The target is the DUF7344 domain-containing protein from Halorubellus sp. JP-L1.

Target sequence: MAVDLGESERYRLLADSTRRAVLTVLDDTAAPVALQSLARDAAAARYSSGDPPDEVVEQTTVALHHNHLPRLADAGLVEYDRDRKRVVDCSNEIAVL

Starting nanobody (numbered sequentially, like the target): EVQLVESGGGLVQAGGSLRLSCAASGSISNIDQMGWYRQAPGKQRVVVASIFSDGSTYYSNSVKGRFTISRDNAKNTVYLQMNSLKPEDTAVYYCWLRTDSNKQYWGQGTQVTVSS

Predicted complex (target, then binder):
């Protein structure tokens, strides 16, 4: 998967702290990976103890499913299966953001 | 700490079958996902198949219909049944797993060689 992001698009994608967290997790995680697993890890990365409450994980799951993963897919950074709720592929460009 | 041990690799004629096994041992808590990756000479390691804790599966397009992944939760073991093998399936096959805490473990690999 190859991506050529403009500078403005890169800034917009990196503006959100949850989106930054999920990109870091995806850089370290072998695809395919389930939405619930990504949400848990992204929430943990932002939560000071590293052990987020279930309600924070749920809120992160909703945000990833409806907002962040679709935006990353539109930018060509991930391949997201909405029906099965899995990221099935990731661009090498994630590592250089 | 978790150890993964693969078995079942070897040399097989095109059109043949092999069954890979991978047993997980050690301090195993909740296993979220298990699977198989392969690496052909000079190429990147790529996903072959994965099985999730709810029993659902994923297959790469190159193996759909020919390979079947399954798991035995009582033994913490994942299997890959490989049918209709082709020379392009020749690779080192790696077992891996992910825990609920996103710890990932890899096996040392088993060679599969498919001769024409």
């Amino acid at each position: 998967m190859a991506v050529d992001l403009g500078e403005s698009e890169r800034y917009r994608l990196l503006a959100d702290s949850t989106r930054r967290a999920v990109l870091t997790v995806l850089d370290d995680t072998a695809a395919p990976v389930a939405l619930q697993s990504l949400a848990r890890d992204a929430a943990a990365a932002r939560y000071s103890s590293g052990d987020p409450p279930d309600e924070v994980v749920e809120q992160t799951t909703v945000a990833l499913h409806h907002n962040h993963l679709p935006r990353l897919a539109d930018a060509g950074l991930v391949e997201y299966d909405r029906d099965r709720k899995r990221v099935v592929d990731c661009s090498n460009e994630i590592a250089v953001l | 700490e978790v150890q993964l041990v693969e078995s079942g690799g070897g040399l097989v004629q095109a059109g043949g079958s092999l069954r890979l096994s991978c047993a997980a041992s050690g301090s195993i808590s909740n296993i979220d996902q298990m699977g198989w990756y392969r690496q052909a000479p000079g190429k990147q390691r790529v996903v072959v198949a994965s099985i999730f804790s709810d029993g659902s599966t994923y297959y790469s397009n190159s193996v759909k219909g020919r390979f079947t992944i399954s798991r035995d939760n009582a033994k913490n073991t994942v299997y890959l049944q490989m049918n209709s093998l082709k020379p392009e399936d020749t690779a080192v096959y790696y077992c891996w797993l992910r825990t609920d805490s996103n710890k990932q473990y890899w096996g040392q690999g088993t060679q599969v060689t498919v001769s024409s």

All structures and outcomes here are computational predictions, and no experiment has measured the effects on binding.

Round 1. What does p.Thr57Gln do in the binder's CDR2?

Result: The variant ranks worse than the starting design, which remains the best design so far. Thr57 hydrogen-bonds to target Arg86 through its backbone. Glutamine could do the same, and the variant has no reliable pose, so the contacts leave the decline unexplained.

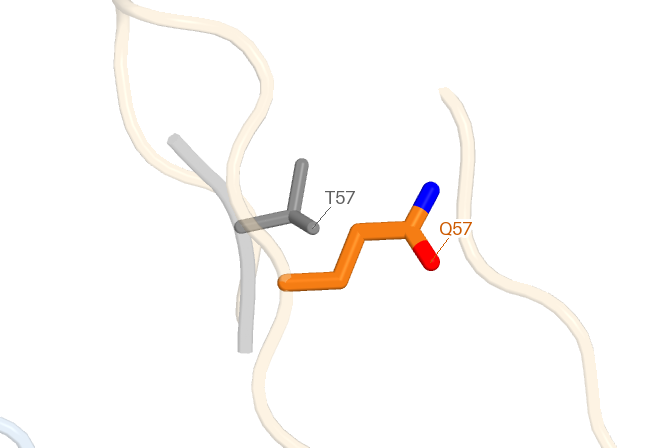
Close-up of p.Thr57Gln, with the old side chain gray and the new one orange; target residues, blue in these views, are too distant to appear here. Each close-up shows one of several predicted models, with close polar atoms joined by dashes; only those that persist from model to model count as bonds in the text.

Round 2. How does p.Ser50Ile, also in CDR2, fare?

Result: It is a far poorer predicted binder and is dropped. The small Ser50 rests against Pro32 in a target loop. Isoleucine could suit proline chemically, but the variant cannot be placed with confidence, which suggests too little room.

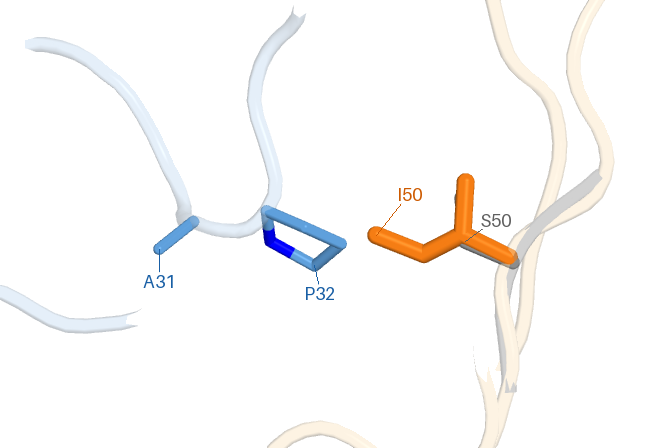
The p.Ser50Ile variant laid onto the earlier pose, beside target Ala31 and Pro32.

Round 3. What follows from p.Ser56Tyr in CDR2?

Result: The variant is inferior by the score, so serine stays. Ser56 hydrogen-bonds to Arg86 on a target strand. Tyrosine holds its hydroxyl much farther out, on a rigid ring that may fit poorly, and no dependable pose emerges.

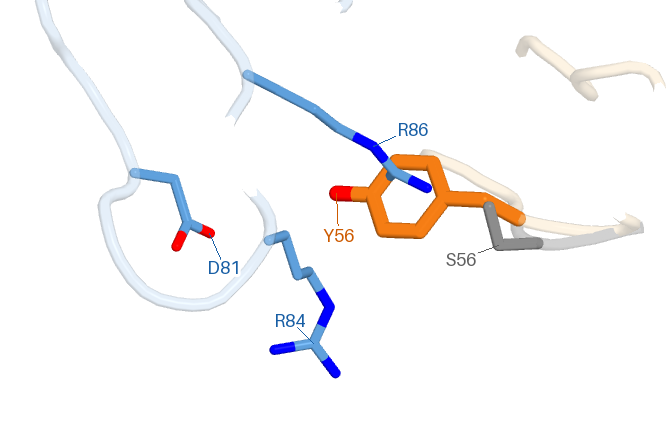
The p.Ser56Tyr variant laid onto the earlier pose, near target Asp81, Arg84 and Arg86.

Round 4. How does p.Ser50His in CDR2 compare?

Result: It ranks far worse and is set aside. Histidine replaces the serine touching target Pro32 with a polar ring, and the pose becomes uncertain. Since a greasy side chain and a polar one both fare badly, size is the likelier problem.

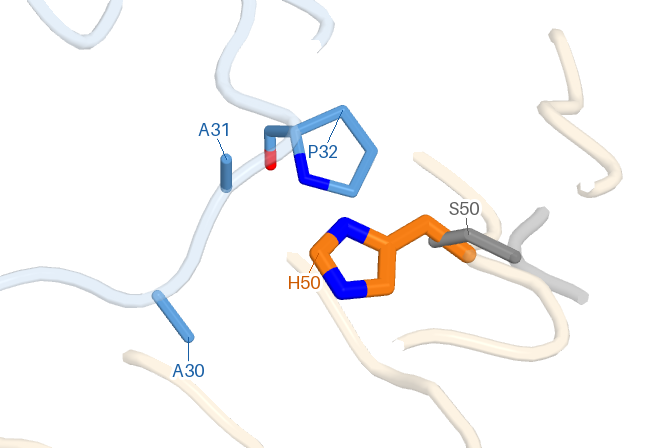
Close-up of p.Ser50His with target Ala30, Ala31 and Pro32.

Round 5. What is the effect of p.Ser56Phe in CDR2?

Result: This is a much poorer predicted binder, and the starting design stands. Phenylalanine cannot reproduce serine's hydrogen bond to target Arg86, and the model finds no convincing placement. Tyrosine's milder decline hints that its hydroxyl partly offsets the cost of a ring.

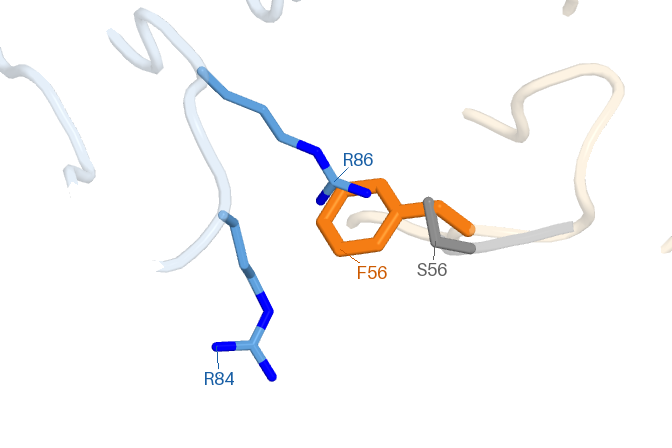
The p.Ser56Phe variant laid onto the earlier pose, near target Arg84 and Arg86.

Round 6. What happens with p.Gln33Val in CDR1?

Result: The variant ranks better and becomes the best design so far. Gln33 hydrogen-bonds to the backbone of target Pro32, whereas valine packs against that residue. A compact hydrocarbon plausibly suits the proline ring better than a long, polar side chain.

The wider interface also shifts, which may contribute. Binder Asp54 gains a salt bridge to target Arg86, and framework residues Gln44 and Val47 now touch target Asn92 and Asp89, respectively. Binder Val47 and Tyr58 leave Pro32, and binder Gln104 loses its bond to the backbone of target Asp28.

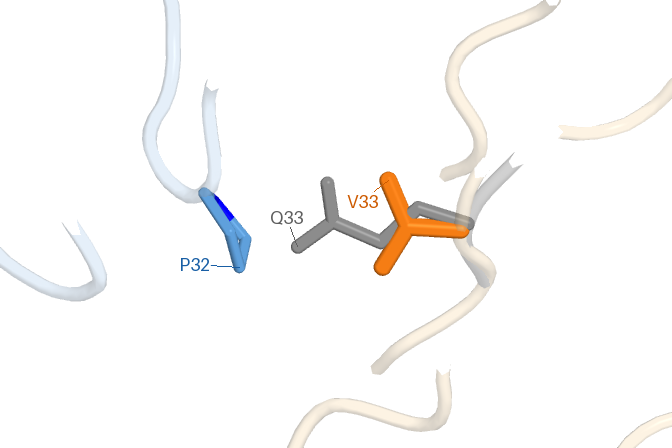
Close-up of p.Gln33Val at target Pro32, with the old binder laid onto the new pose.

Round 7. With Val33 in the binder, what does p.Asn102Arg do in CDR3?

Result: By the score it is far inferior to the best design so far, so asparagine stays. Asn102 hydrogen-bonds to Asp41 on a target helix. Arginine could in principle form a salt bridge there, but no trustworthy pose supports one; it may simply be too long.

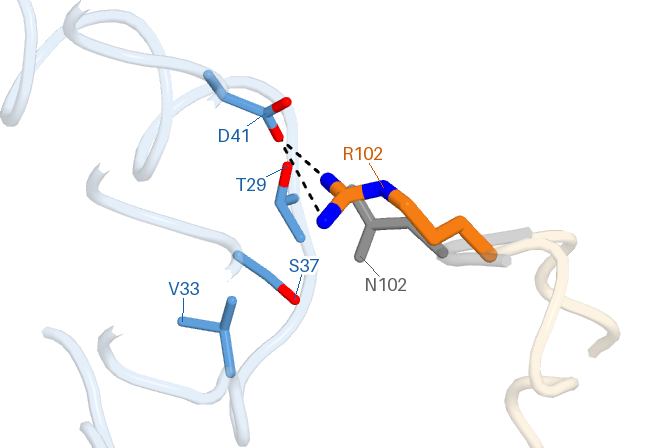
Close-up of p.Asn102Arg with target Thr29, Val33, Ser37 and Asp41.

Round 8. How does the design respond to p.Arg98Tyr in CDR3?

Result: It ranks far worse, and the mutation is discarded. Arg98 hydrogen-bonds to target Thr29 and the backbone of Ala30 and Pro32, while lying against target Val33. The tyrosine variant has no settled pose, probably because a hydroxyl on a stiff ring cannot replace arginine's spread of hydrogen-bond donors.

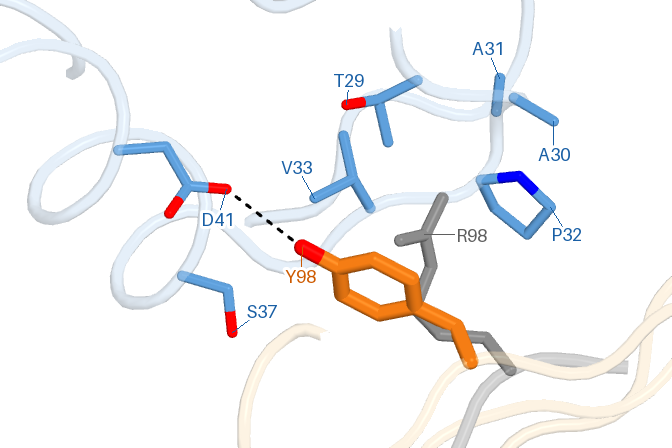
Close-up of p.Arg98Tyr with the target's Thr29 to Val33 loop, Ser37 and Asp41.

Round 9. What about p.Arg98Val at the same CDR3 position?

Result: The variant is a far poorer predicted binder, so Arg98 is retained. Valine is short and has no side-chain donors for the target's Thr29, Ala30 and Pro32, and the pose is again unreliable. Both replacements suggest that this loop calls for reach and hydrogen bonding together.

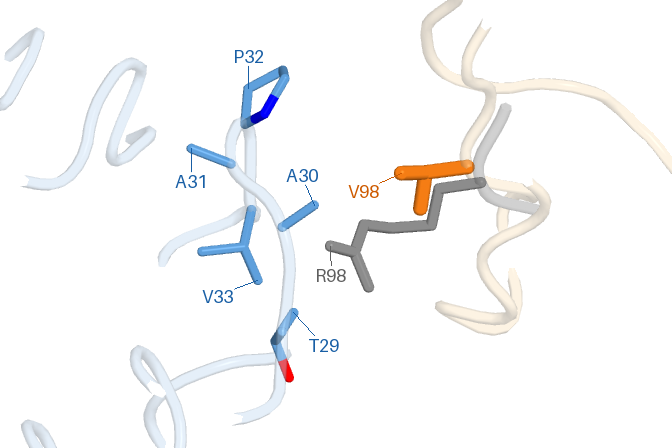
Close-up of p.Arg98Val with target residues Thr29 to Val33.

Round 10. What comes of p.Asp54Ser in CDR2?

Result: The variant is much inferior by the score and goes no further. Asp54 forms a salt bridge with target Arg86, and with neutral serine the binder is not confidently positioned. Negative charge appears to matter beside the target's arginines.

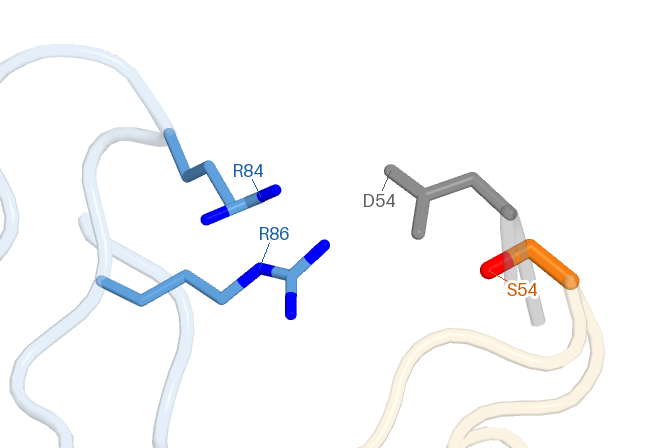
Close-up of p.Asp54Ser with target Arg84 and Arg86.

Round 11. Where does p.Ser50Leu in CDR2 leave the design?

Result: It ranks far worse than the best design so far, and serine is kept. Ser50 still touches target Pro32, while the leucine variant yields no credible pose. Isoleucine, histidine and leucine differ in shape but are all larger than serine, which points to a cramped site.

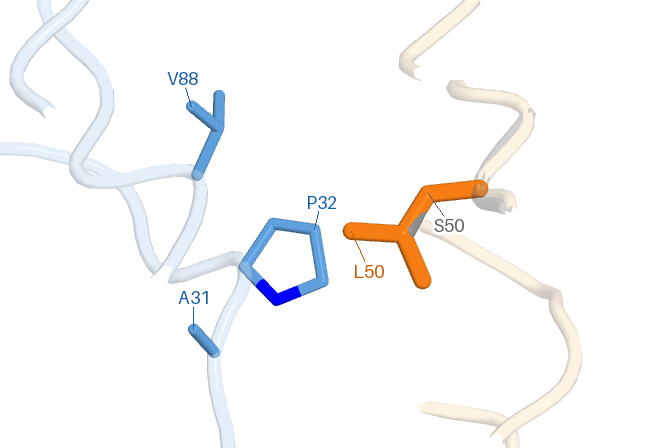
The p.Ser50Leu variant laid onto the earlier pose, near target Ala31, Pro32 and Val88.

Round 12. What does p.Ser56Pro change in CDR2?

Result: It gives a poorer predicted binder and is not adopted. Ser56 now touches target Arg84 as well as hydrogen-bonding to Arg86. Proline keeps the Arg84 contact but loses the bond. It also restricts the backbone, so the cost may lie in loop shape as much as in the missing hydroxyl.

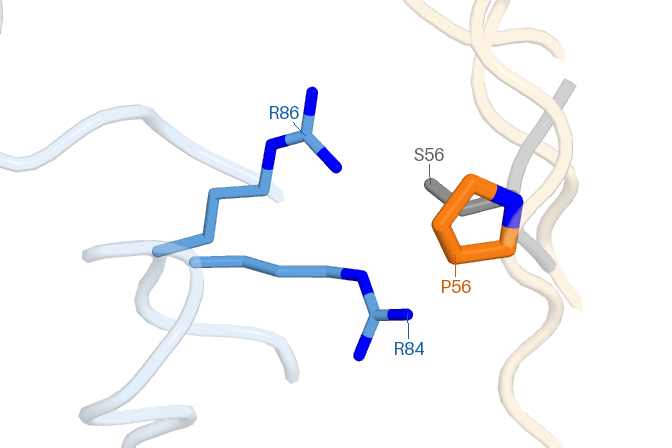
Close-up of p.Ser56Pro with target Arg84 and Arg86.

Round 13. How does p.Phe52Glu in CDR2 turn out?

Result: The variant ranks far worse, so the mutation is left behind. Phe52 lies against target Pro32 and Arg86. Glutamate might attract the arginine, but it gives up the flat ring that seems to suit both residues, and its pose remains unresolved.

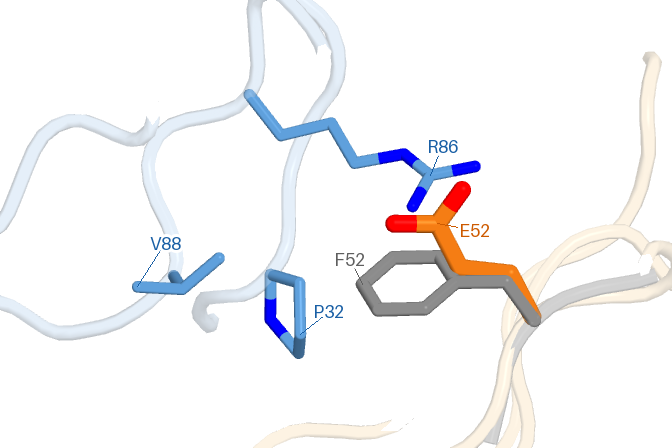
The p.Phe52Glu variant laid onto the earlier pose, near target Pro32, Arg86 and Val88.

Round 14. What is the outcome of p.Tyr58Leu in CDR2?

Result: By the score the variant is far inferior, and tyrosine stays. Tyr58 hydrogen-bonds to target Glu79 and Asp89, and packs against them and Val88. Leucine could offer packing but no side-chain hydrogen bonds, a likely mismatch for this partly charged surface. No firm pose is obtained.

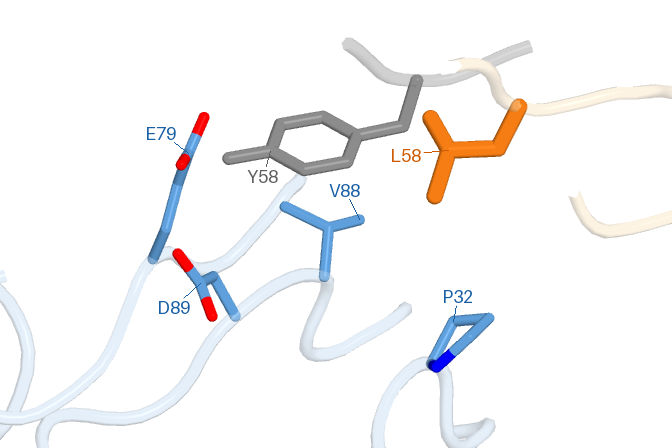
Close-up of p.Tyr58Leu with target Pro32, Glu79, Val88 and Asp89.

Round 15. How does p.Phe52Trp in CDR2 fare?

Result: It is a better predicted binder and becomes the best design so far, with Val33 carried along. Tryptophan keeps phenylalanine's contacts with target Pro32 and Arg86 and also reaches target Val33 and Ala34. The broader ring probably covers this nonpolar loop more fully. The gain comes even though binder Ser50 leaves Pro32 and binder Tyr58 loses its bond to target Asp89.

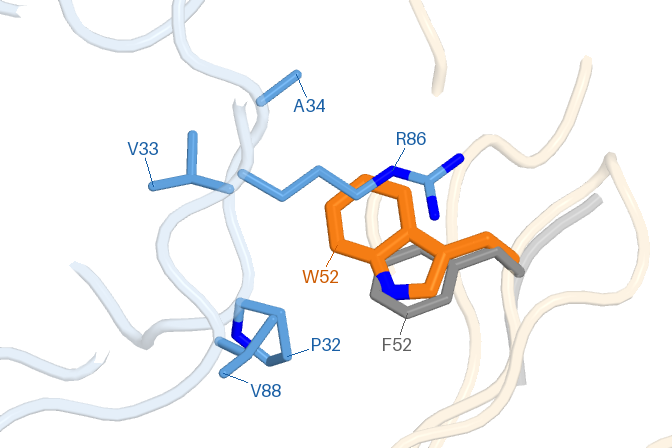
Close-up of p.Phe52Trp with target Pro32, Val33, Ala34, Arg86 and Val88.

Round 16. What does p.Ser56Ile do in CDR2?

Result: The variant is superior by the score, so Ile56 joins Val33 and Trp52 in the best design so far. Just before this mutation, Ser56 both touches and hydrogen-bonds to target Arg84. Isoleucine keeps only the packing, so a hydrogen bond is not essential here. It may fit along arginine's hydrocarbon stem without an aromatic ring's bulk or proline's backbone constraint. Those residues were tried in earlier designs, however, so the comparison is indirect.

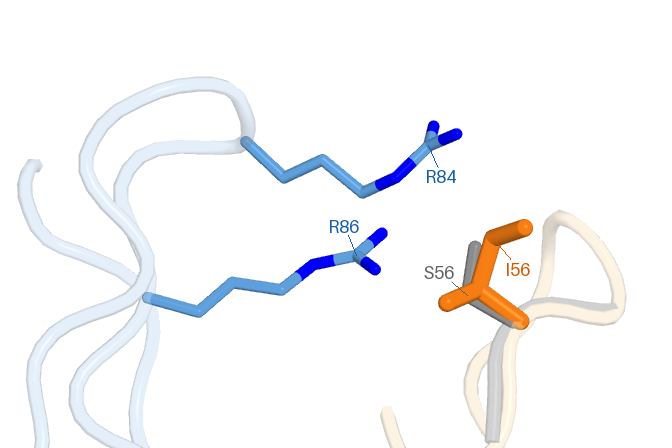
Close-up of p.Ser56Ile with target Arg84 and Arg86.

Round 17. What is the effect of p.Asp100Ser in CDR3?

Result: The variant ranks about the same, and the best design so far keeps Asp100. Neither aspartate nor serine makes a lasting contact with the target, which probably explains why removing this charge matters so little.

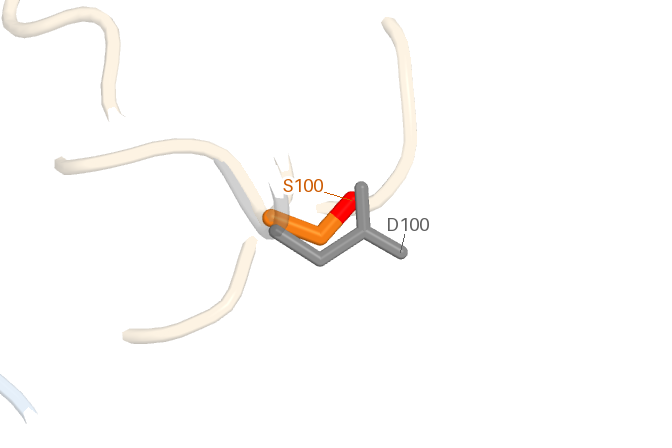
Close-up of p.Asp100Ser, with no target residue near enough to be drawn.

Round 18. How does p.Tyr58Glu in CDR2 compare?

Result: It is a poorer predicted binder and is not kept. Tyr58 now hydrogen-bonds to target Asp81 and Arg86, and packs against them and Val88. Glutamate retains only the Val88 contact, and its charge may sit badly near Asp81. Elsewhere, binder Asn102 gains contact with target Ser37, but binder Tyr37 and Val47 part from target Pro32 and Asp89, respectively. Together with leucine, this suggests that the site favors a ring combined with a hydroxyl.

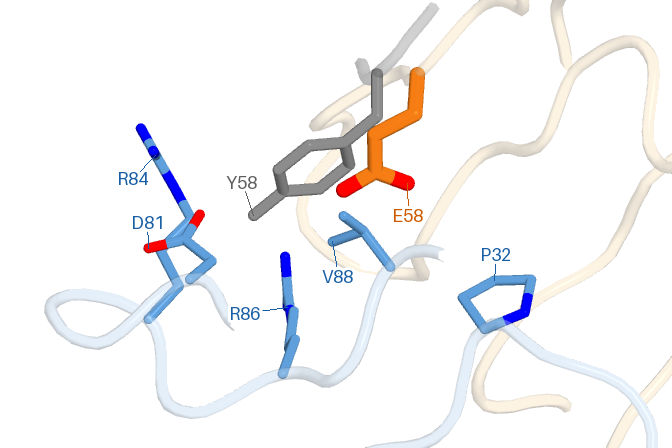
Close-up of p.Tyr58Glu with target Pro32, Asp81, Arg84, Arg86 and Val88.

The best design overall carries p.Gln33Val/p.Phe52Trp/p.Ser56Ile. It ranks far better than the starting nanobody, and its predicted interface is moderately confident.

Final sequence: EVQLVESGGGLVQAGGSLRLSCAASGSISNIDVMGWYRQAPGKQRVVVASIWSDGITYYSNSVKGRFTISRDNAKNTVYLQMNSLKPEDTAVYYCWLRTDSNKQYWGQGTQVTVSS

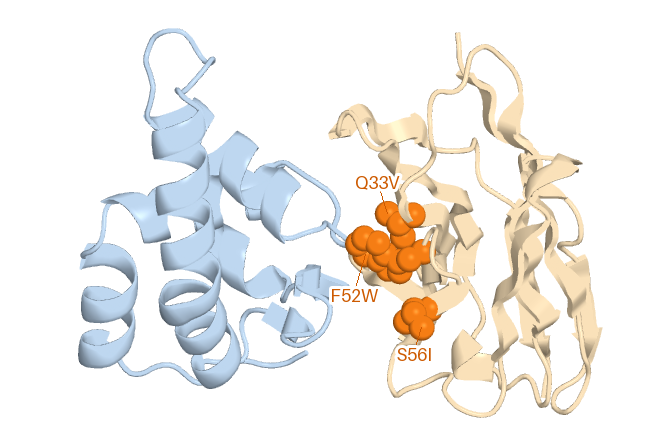
The final complex, with the target pale blue, the binder pale orange and the side chains that differ from the start as orange spheres.

What does this target want from a binder? At its Thr29 to Ala34 loop, the predictions favor nonpolar packing around Pro32, supplied by the binder's compact Val33 and broad Trp52. Binder Tyr37 and Trp96 also pack there, though neither was varied. The loop's polar groups call for hydrogen-bond donors, notably binder Arg98, supported by Tyr37 and Gln104.

Around target Asp81, Arg84, Arg86 and Val88, the predictions favor mixed chemistry. Binder Asp54 supplies a negative charge that pairs with both arginines, Ile56 lays a branched hydrocarbon against Arg84, and Tyr58 provides both packing and hydrogen bonds. Beside target Asp41, asparagine is preferred to arginine at binder position 102.

On the binder, the predictions argue against enlarging Ser50, removing the ring at 52 or 58, neutralizing Asp54, placing tyrosine, phenylalanine or proline at 56, or replacing Arg98. They also prefer threonine to glutamine at 57, for reasons that remain unclear, while aspartate and serine serve about equally at 100.